# Side-chain swaps in a nanobody against FtsK

The target is the DNA translocase FtsK from Pseudomonas aeruginosa.

Target sequence: MHDGITATLHIPRANGPGDDPLLKEAIRFVRETRRASISAIQRKLKIGYNRAARLVEEMELLNIVGPMKGDGSREVLS

Starting nanobody (the binder), numbered sequentially along its chain: EVQLVESGGGLVQPGGSLRLSCAASDYTSSIGNMGWYRQAPGKGREFVAAISRGGIATYADSVKGRFTISRDNSKNTVYLQMNSLRAEDTAVYYCAAVDPESSGGIYWGQGTQVTVSS

The predicted pose of the binder on its target:
Amino acid sequence: MHDGITATLHIPRANGPGDDPLLKEAIRFVRETRRASISAIQRKLKIGYNRAARLVEEMELLNIVGPMKGDGSREVLS
Amino acid sequence: EVQLVESGGGLVQPGGSLRLSCAASDYTSSIGNMGWYRQAPGKGREFVAAISRGGIATYADSVKGRFTISRDNSKNTVYLQMNSLRAEDTAVYYCAAVDPESSGGIYWGQGTQVTVSS
Repeated sequence: MHDGITATLHIPRANGPGDDPLLKEAIRFVRETRRASISAIQRKLKIGYNRAARLVEEMELLNIVGPMKGDGSREVLS
Repeated sequence: EVQLVESGGGLVQPGGSLRLSCAASDYTSSIGNMGWYRQAPGKGREFVAAISRGGIATYADSVKGRFTISRDNSKNTVYLQMNSLRAEDTAVYYCAAVDPESSGGIYWGQGTQVTVSS
């Protein structure tokens, strides 16, 4: 995945017919680093807040990460 | 806004089977990941199974081997085939989905009751 500017096609679009193309990389990152914060995913994948938040919620729905706890953190479940 | 409509719940004896369906409508493009959670009386909501648009499926340990999740992307519908049902599977089953056009959360259905009782 190449670093891109917001007007380029280097970062794949989120809303194609299959999974967000960054979903598998996000899962790998979370499992390897045990970091599930939106900001960590933003920095790793070089994406905006809204897309990173959605990837985190997609991973929560898949039970890769747990729900946000009272201290703002999430468990990595796998 | 996205609407999720569940069906297929009911009363069944232990060892029986049910198939739940959940159809999404009123989405702006295609729906993203879809799944099933359940809530028994007096308990918190519990993950059951989920499936990504591309077919990545995950299951709670308590249902592996008994439940199968699948989806039909042309209908934006998710299915849960529930076999070998047990009393502890009794719960309200909620459909859940992520809208890829939204940064703000998971959409939930109203739930369908599954009761496993002899």

Every structure and every change in binding described here comes from computation, not from experiment.

## S52N+S102M

The starting design is our first reference. In the binder's CDR2, S52 hydrogen-bonds to target D19, while S102 in CDR3 makes no consistent contact.

The variant ranks worse, and the model cannot place it reliably on the target. Asparagine may be too long to reproduce serine's bond to D19, but the methionine could also be responsible. Neither swap is kept.

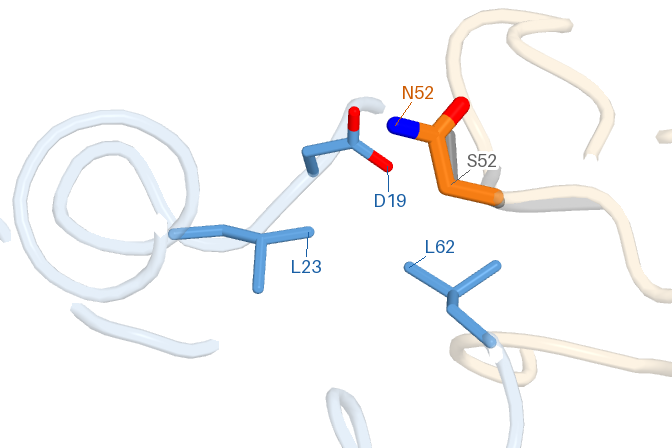
S52N laid onto the reference pose, with the old side chain in gray, the new one in orange and target D19, L23 and L62 in blue. Throughout, dashed lines are the polar contacts of just the one model drawn; the description keeps to bonds found in a majority of the models.

## E101R+G105R

Both swaps put arginine into CDR3. Binder E101 has no regular partner on the target, and G105 only grazes target E57.

Predicted affinity is essentially unchanged, so the reference stays. Neither arginine finds a lasting contact, and binder R53 loses its hydrogen bond to the backbone of target G18. Adding positive charge near an acidic residue does not guarantee a salt bridge.

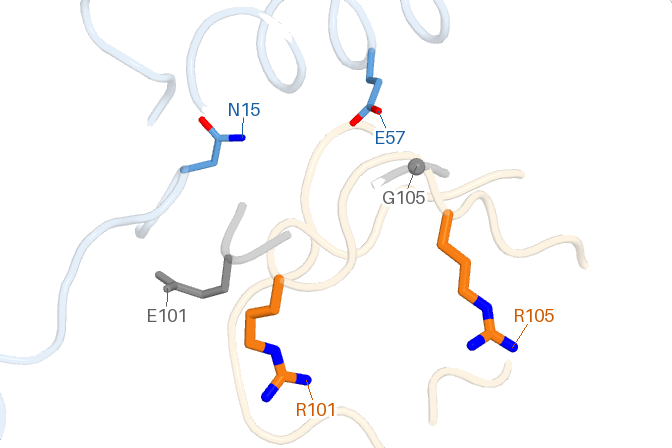
E101R+G105R, shown with target N15 and E57.

## E101Y+S103P

This pair also lies in CDR3, where E101 is unengaged and S103 brushes target E57.

The variant ranks better and becomes the reference. Neither new residue holds a steady contact, so the contacts do not explain the gain. Proline may stiffen the loop, or removing a negative charge may help beside an acidic surface, but the two effects cannot be separated.

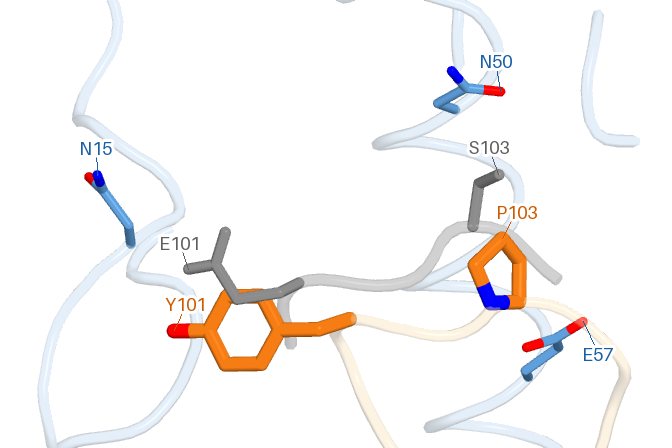
E101Y+S103P, shown with target N15, N50 and E57.

## A96Y+P100I

At the base of CDR3, binder A96 lies just within reach of target L61. Further along, P100 lightly touches target R54 and E58.

Predicted affinity decreases, and the pair is dropped. No dependable pose emerges. A tyrosine ring may not fit in the space of an alanine, though the isoleucine could contribute too.

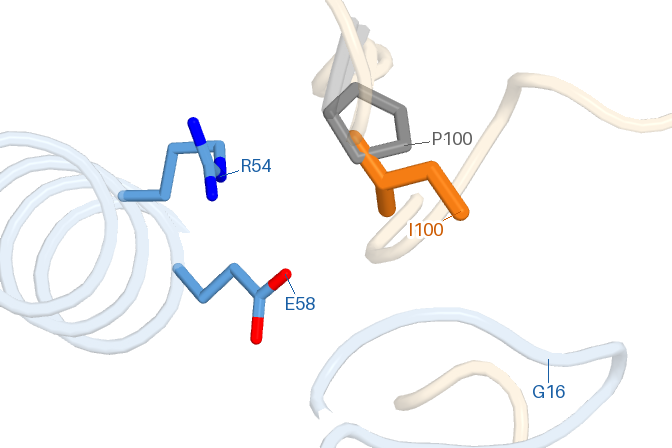
P100I laid onto the reference pose, with target G16, R54 and E58.

## G54R+A97L

The backbone of G54, in CDR2, hydrogen-bonds to target D19. Binder A97, in CDR3, makes only glancing contact with target L61.

This variant ranks far worse and is discarded. Its position on the target is uncertain. Both swaps enlarge a very small residue, so crowding or loop distortion at either site is plausible.

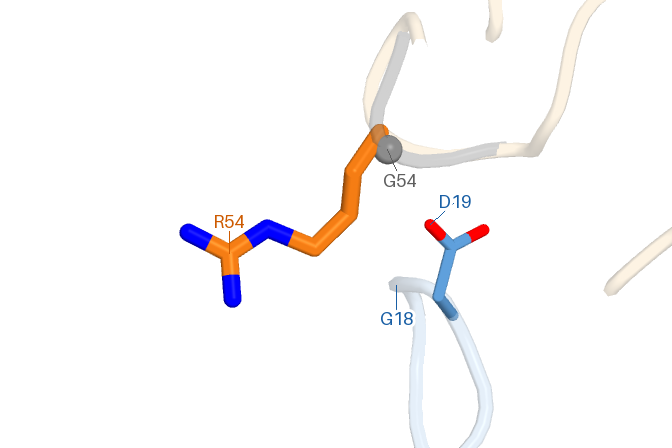
G54R laid onto the reference pose, with target G18 and D19.

## P100V+G104D

Within CDR3, P100 skims target R54 and E58, and G104 skims target E57.

The result is a large decrease in predicted affinity, and the reference stands. With no trustworthy pose, we can only suggest causes. Aspartate would bring a negative charge close to E57, and replacing both a proline and a glycine may reshape the loop.

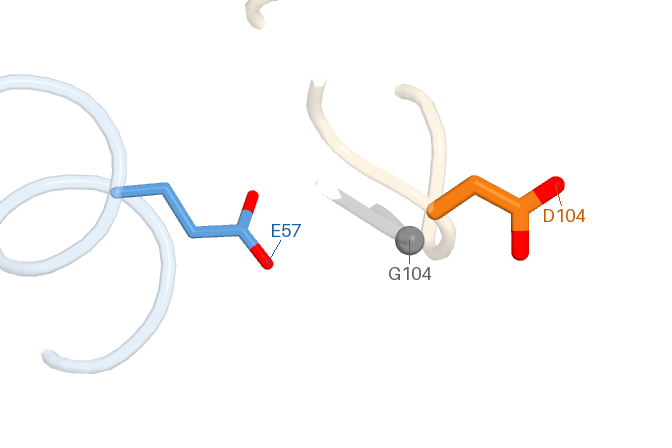
G104D laid onto the reference pose, with target E57.

## I56K

Binder I56, in CDR2, rests against K24 on a target helix.

On its own, this swap ranks far worse and is rejected. The model finds no convincing way to dock the variant. Lysine has a long hydrocarbon stem that an isoleucine can lie against, and a second lysine probably gives up that fit while bringing two positive charges together.

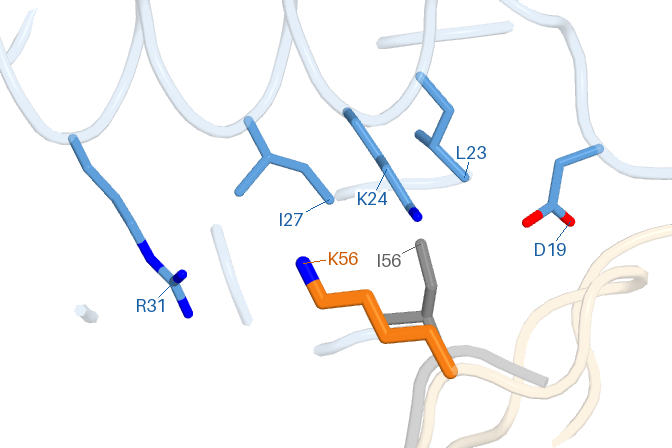
I56K laid onto the reference pose, with target D19, L23, K24, I27 and R31.

## I51V+R53W

In CDR2, I51 has only marginal contact with target L62. Binder R53 lies along a target loop, where it hydrogen-bonds to the G16 backbone, leans on G18 and bonds to D19 through its own backbone.

Predicted affinity decreases, so neither swap is carried forward. The pose is unresolved. A rigid tryptophan may follow this loop less well than a flexible, positive arginine, although the valine's share is unknown.

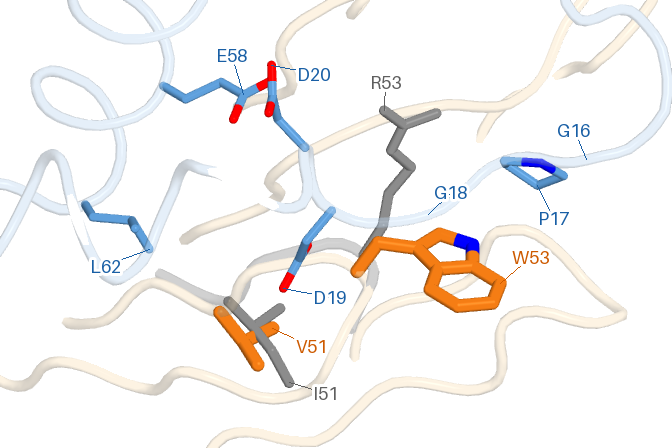
I51V+R53W, shown with target G16, P17, G18, D19, D20, E58 and L62.

## I106V

Binder I106, in CDR3, sits against target E60 and L61. Valine is shorter by one carbon.

The variant ranks worse, and isoleucine stays. V106 no longer holds on to the target, and the whole binder shifts: its T58 picks up target I64, while its framework residue F47 leaves target L62. The extra carbon appears to supply the reach that keeps this edge seated.

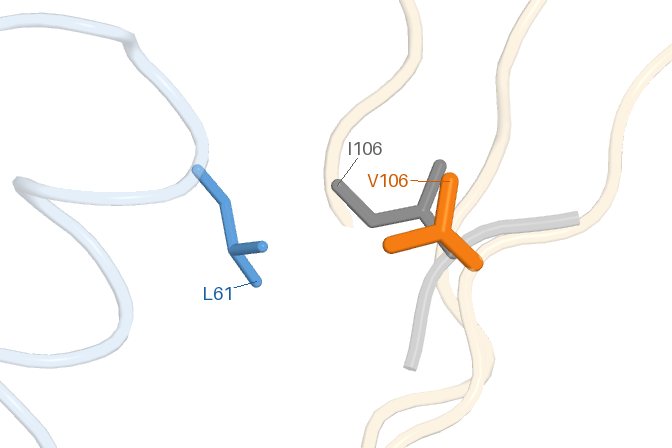
I106V beside target L61, with the old binder laid onto the new pose.

## G54K

Here binder G54, whose backbone bonds to target D19, is changed alone.

Predicted affinity decreases, and the swap is set aside. K54 keeps the backbone bond and even adds contact with target G18 and D19, so the contacts do not account for the loss. Glycine can adopt backbone angles that strain other residues, and this CDR2 turn may depend on that freedom.

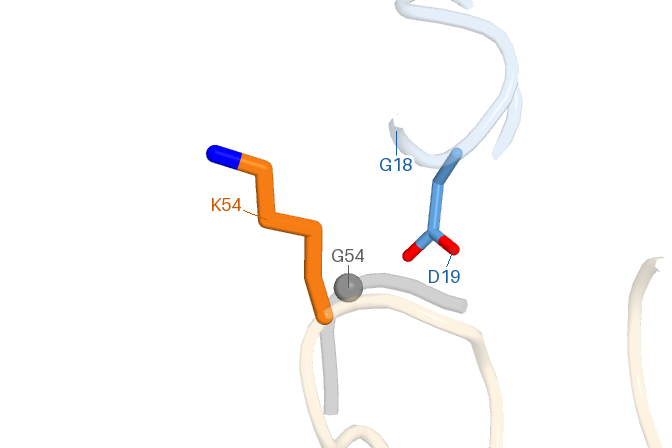
G54K, shown with target G18 and D19.

## G54E+I106G

These swaps affect two separate contacts: the backbone bond from binder G54 to target D19, and the packing of binder I106 against target E60 and L61.

The pair ranks far worse and is not kept. No reliable complex is predicted. Glutamate replaces the turn's glycine and puts an acid beside D19, while G106 has no side chain to cover L61. Either could be costly.

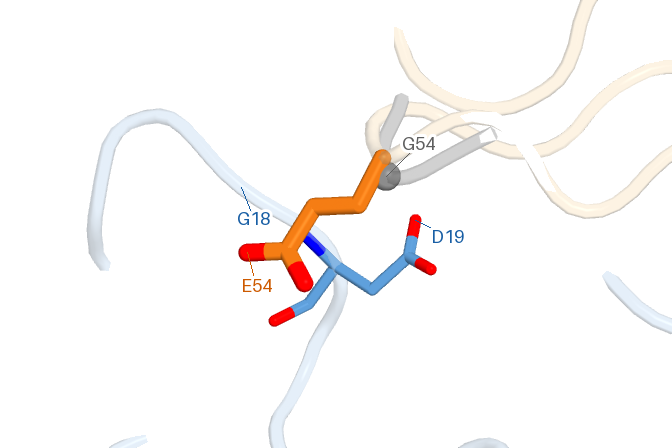
G54E laid onto the reference pose, with target G18 and D19.

## G54P

Proline now replaces binder G54, the backbone partner of target D19.

The variant ranks worse, leaving the reference in place. Its binding mode is unclear. Proline has a tightly restricted backbone and no amide hydrogen to donate. Since variants with arginine, lysine and glutamate here also lose ground, the simplest inference is that the turn needs glycine itself.

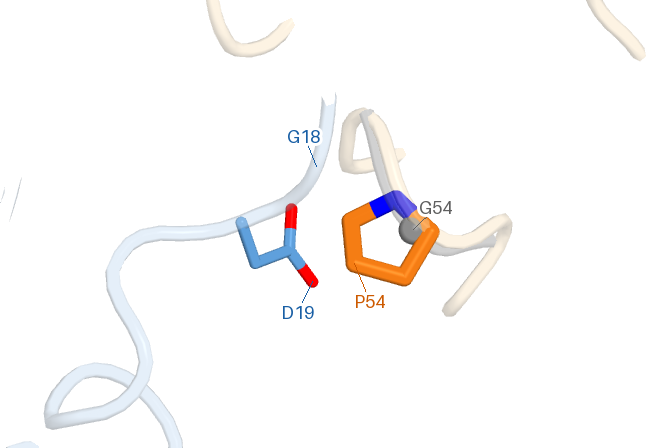
G54P laid onto the reference pose, with target G18 and D19.

## R53E

This swap reverses the charge of binder R53, which contacts target G16, G18 and D19.

Predicted affinity decreases, and arginine is retained. The model does not settle on a pose. Glutamate's side chain cannot donate a hydrogen bond to a backbone carbonyl, and it is probably repelled by nearby target D19, D20 and E58.

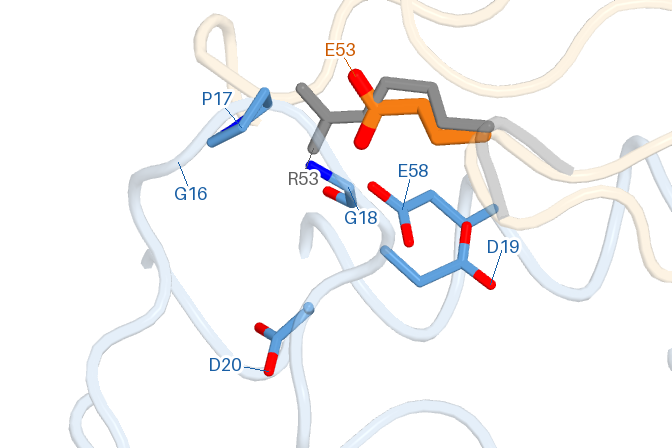
R53E laid onto the reference pose, with target G16, P17, G18, D19, D20 and E58.

## P100R

Binder P100, in CDR3, makes only faint contact with target R54 and E58.

With this single swap the design ranks better, giving a new reference. R100 hydrogen-bonds to the backbone of target G16, and binder P103 now nestles against target A53 and R54. Arginine's length and donor groups probably let it reach the target loop. The isoleucine and valine tried here in paired swaps offer neither, so simply removing proline may not be enough.

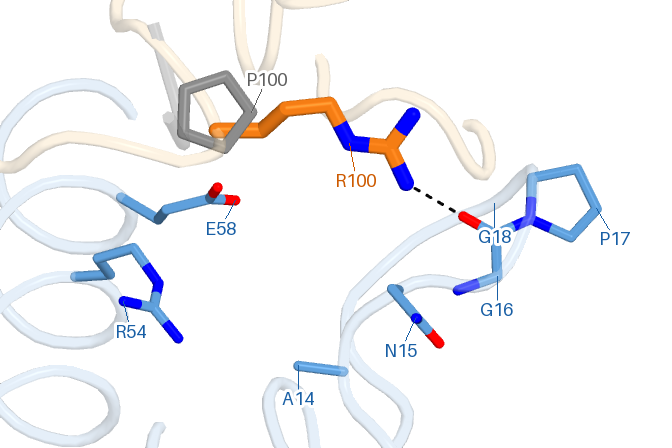
P100R, shown with target A14, N15, G16, P17, G18, R54 and E58.

## R53S+T58E

In the current reference, binder R53 bonds to the backbone of target P17, lies against G18 and makes its backbone bond to D19. Binder T58, also in CDR2, touches target L62 and hydrogen-bonds to its backbone.

The variant ranks worse and is dropped. S53 keeps the G18 and D19 contacts but loses the P17 bond. E58 on the binder still touches L62, but trades its hydrogen bond for a salt bridge with target R31. That bridge apparently does not repay two lost bonds to the target backbone, though we cannot say which swap costs more.

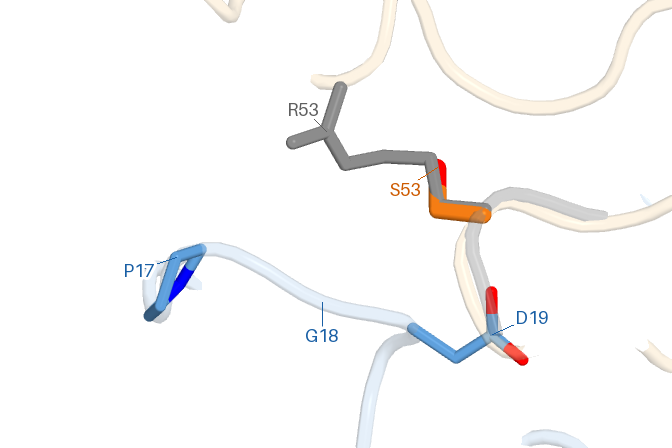
R53S, shown with target P17, G18 and D19.

## N33P

In CDR1, N33 hydrogen-bonds to the backbone of target E58 and sits against target E58, L61 and L62.

Predicted affinity increases, and this variant takes over as the reference. P33 gives up the hydrogen bond but still touches all three residues. Binder S52 gains contact with target L62, while binder P103 loses target A53. A nonpolar ring likely suits the two leucines better than a polar amide does, and it may also steady CDR1.

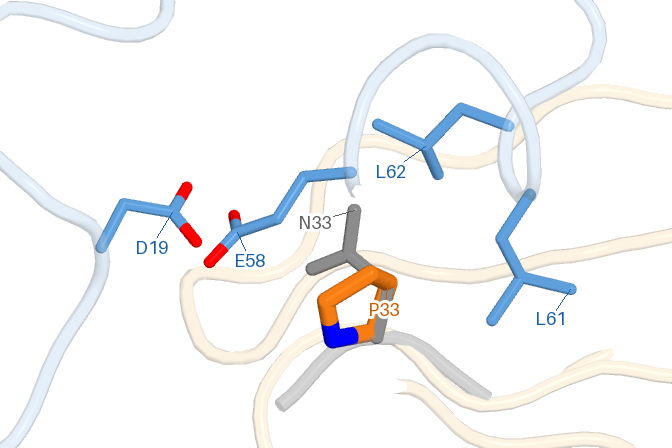
N33P, shown with target D19, E58, L61 and L62.

## T28A+V98A

Binder T28, in CDR1, has no stable contact with the target. V98, in CDR3, presses against target E57 and L61.

The ranking stays about level, and the reference is unchanged. A98 keeps E57 but lets go of L61. Binder A50 now reaches L61, while P33 loses target L62. The neighbors seem to rearrange around the smaller residue, which may offset the lost packing.

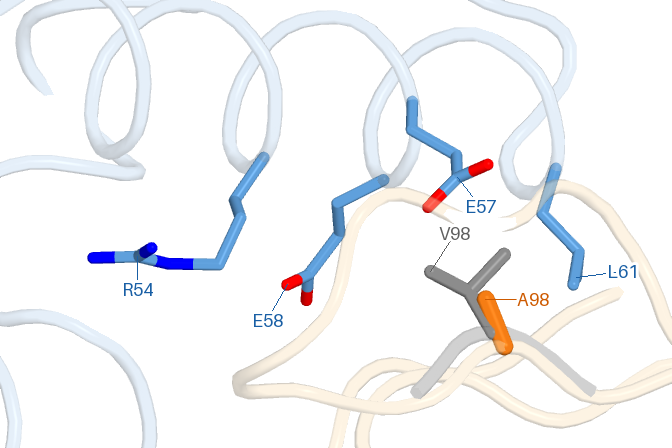
V98A, shown with target R54, E57, E58 and L61.

## S29D

Binder S29, in CDR1, has no persistent partner on the target.

Predicted affinity holds roughly steady, and the swap is not adopted. D29 just grazes target G16. The position is probably too peripheral for its charge to matter much.

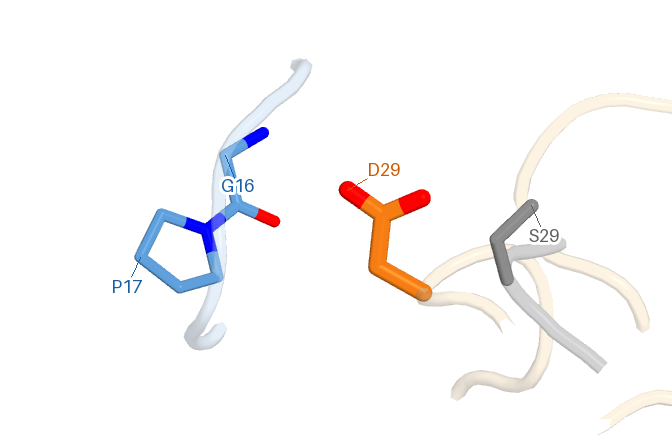
S29D, shown with target G16 and P17.

## The resulting design

The best design carries N33P+P100R+E101Y+S103P. It ranks far better than the start, and its interface is predicted with confidence.

Final sequence: EVQLVESGGGLVQPGGSLRLSCAASDYTSSIGPMGWYRQAPGKGREFVAAISRGGIATYADSVKGRFTISRDNSKNTVYLQMNSLRAEDTAVYYCAAVDRYSPGGIYWGQGTQVTVSS

In this complex, binder Y101 lies against target N15, and the backbones of binder R100 and G105 hydrogen-bond to target R54 and E57, respectively.

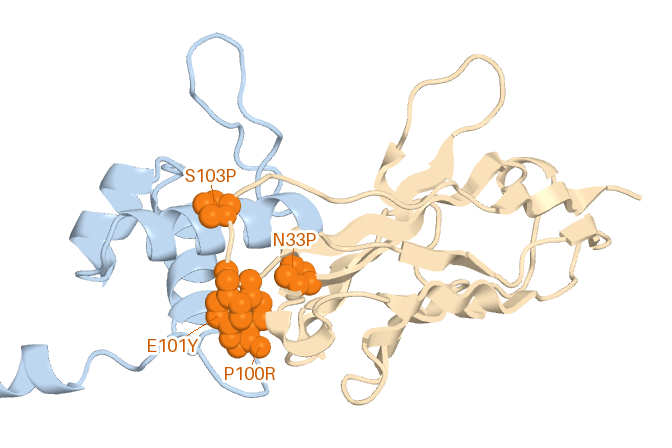
The final complex, with the target in pale blue, the binder in pale orange and the side chains that differ from the start as orange spheres.

## What FtsK wants from a binder

The predictions favor nonpolar cover for target L61 and L62. Binder P33, F47, A50, V98 and I106 supply it, while T58 adds a hydrogen bond to the L62 backbone. Proline does better than asparagine at 33, and 106 needs the reach of isoleucine, whereas alanine appears tolerated at 98. Off to one side, target K24 prefers isoleucine to lysine at binder position 56.

Along the target loop from N15 to D19, the predictions favor hydrogen bonds. Long, positive arginines at binder positions 53 and 100 reach the loop's backbone, and target D19 is held by S52 and the backbones of R53 and G54. In CDR3, Y101 and P103 are favored as a pair.

The swaps to avoid, on these predictions, are any of the tested replacements for G54, a negative charge at 53, a positive charge at 56 and a shorter side chain at 106. Bulk at 96 or 97, asparagine at 52, glutamate at 58 and aspartate at 104 are also suspect, although each appears only alongside another swap. New charges at peripheral positions, as in S29D or E101R+G105R, bring no predicted benefit.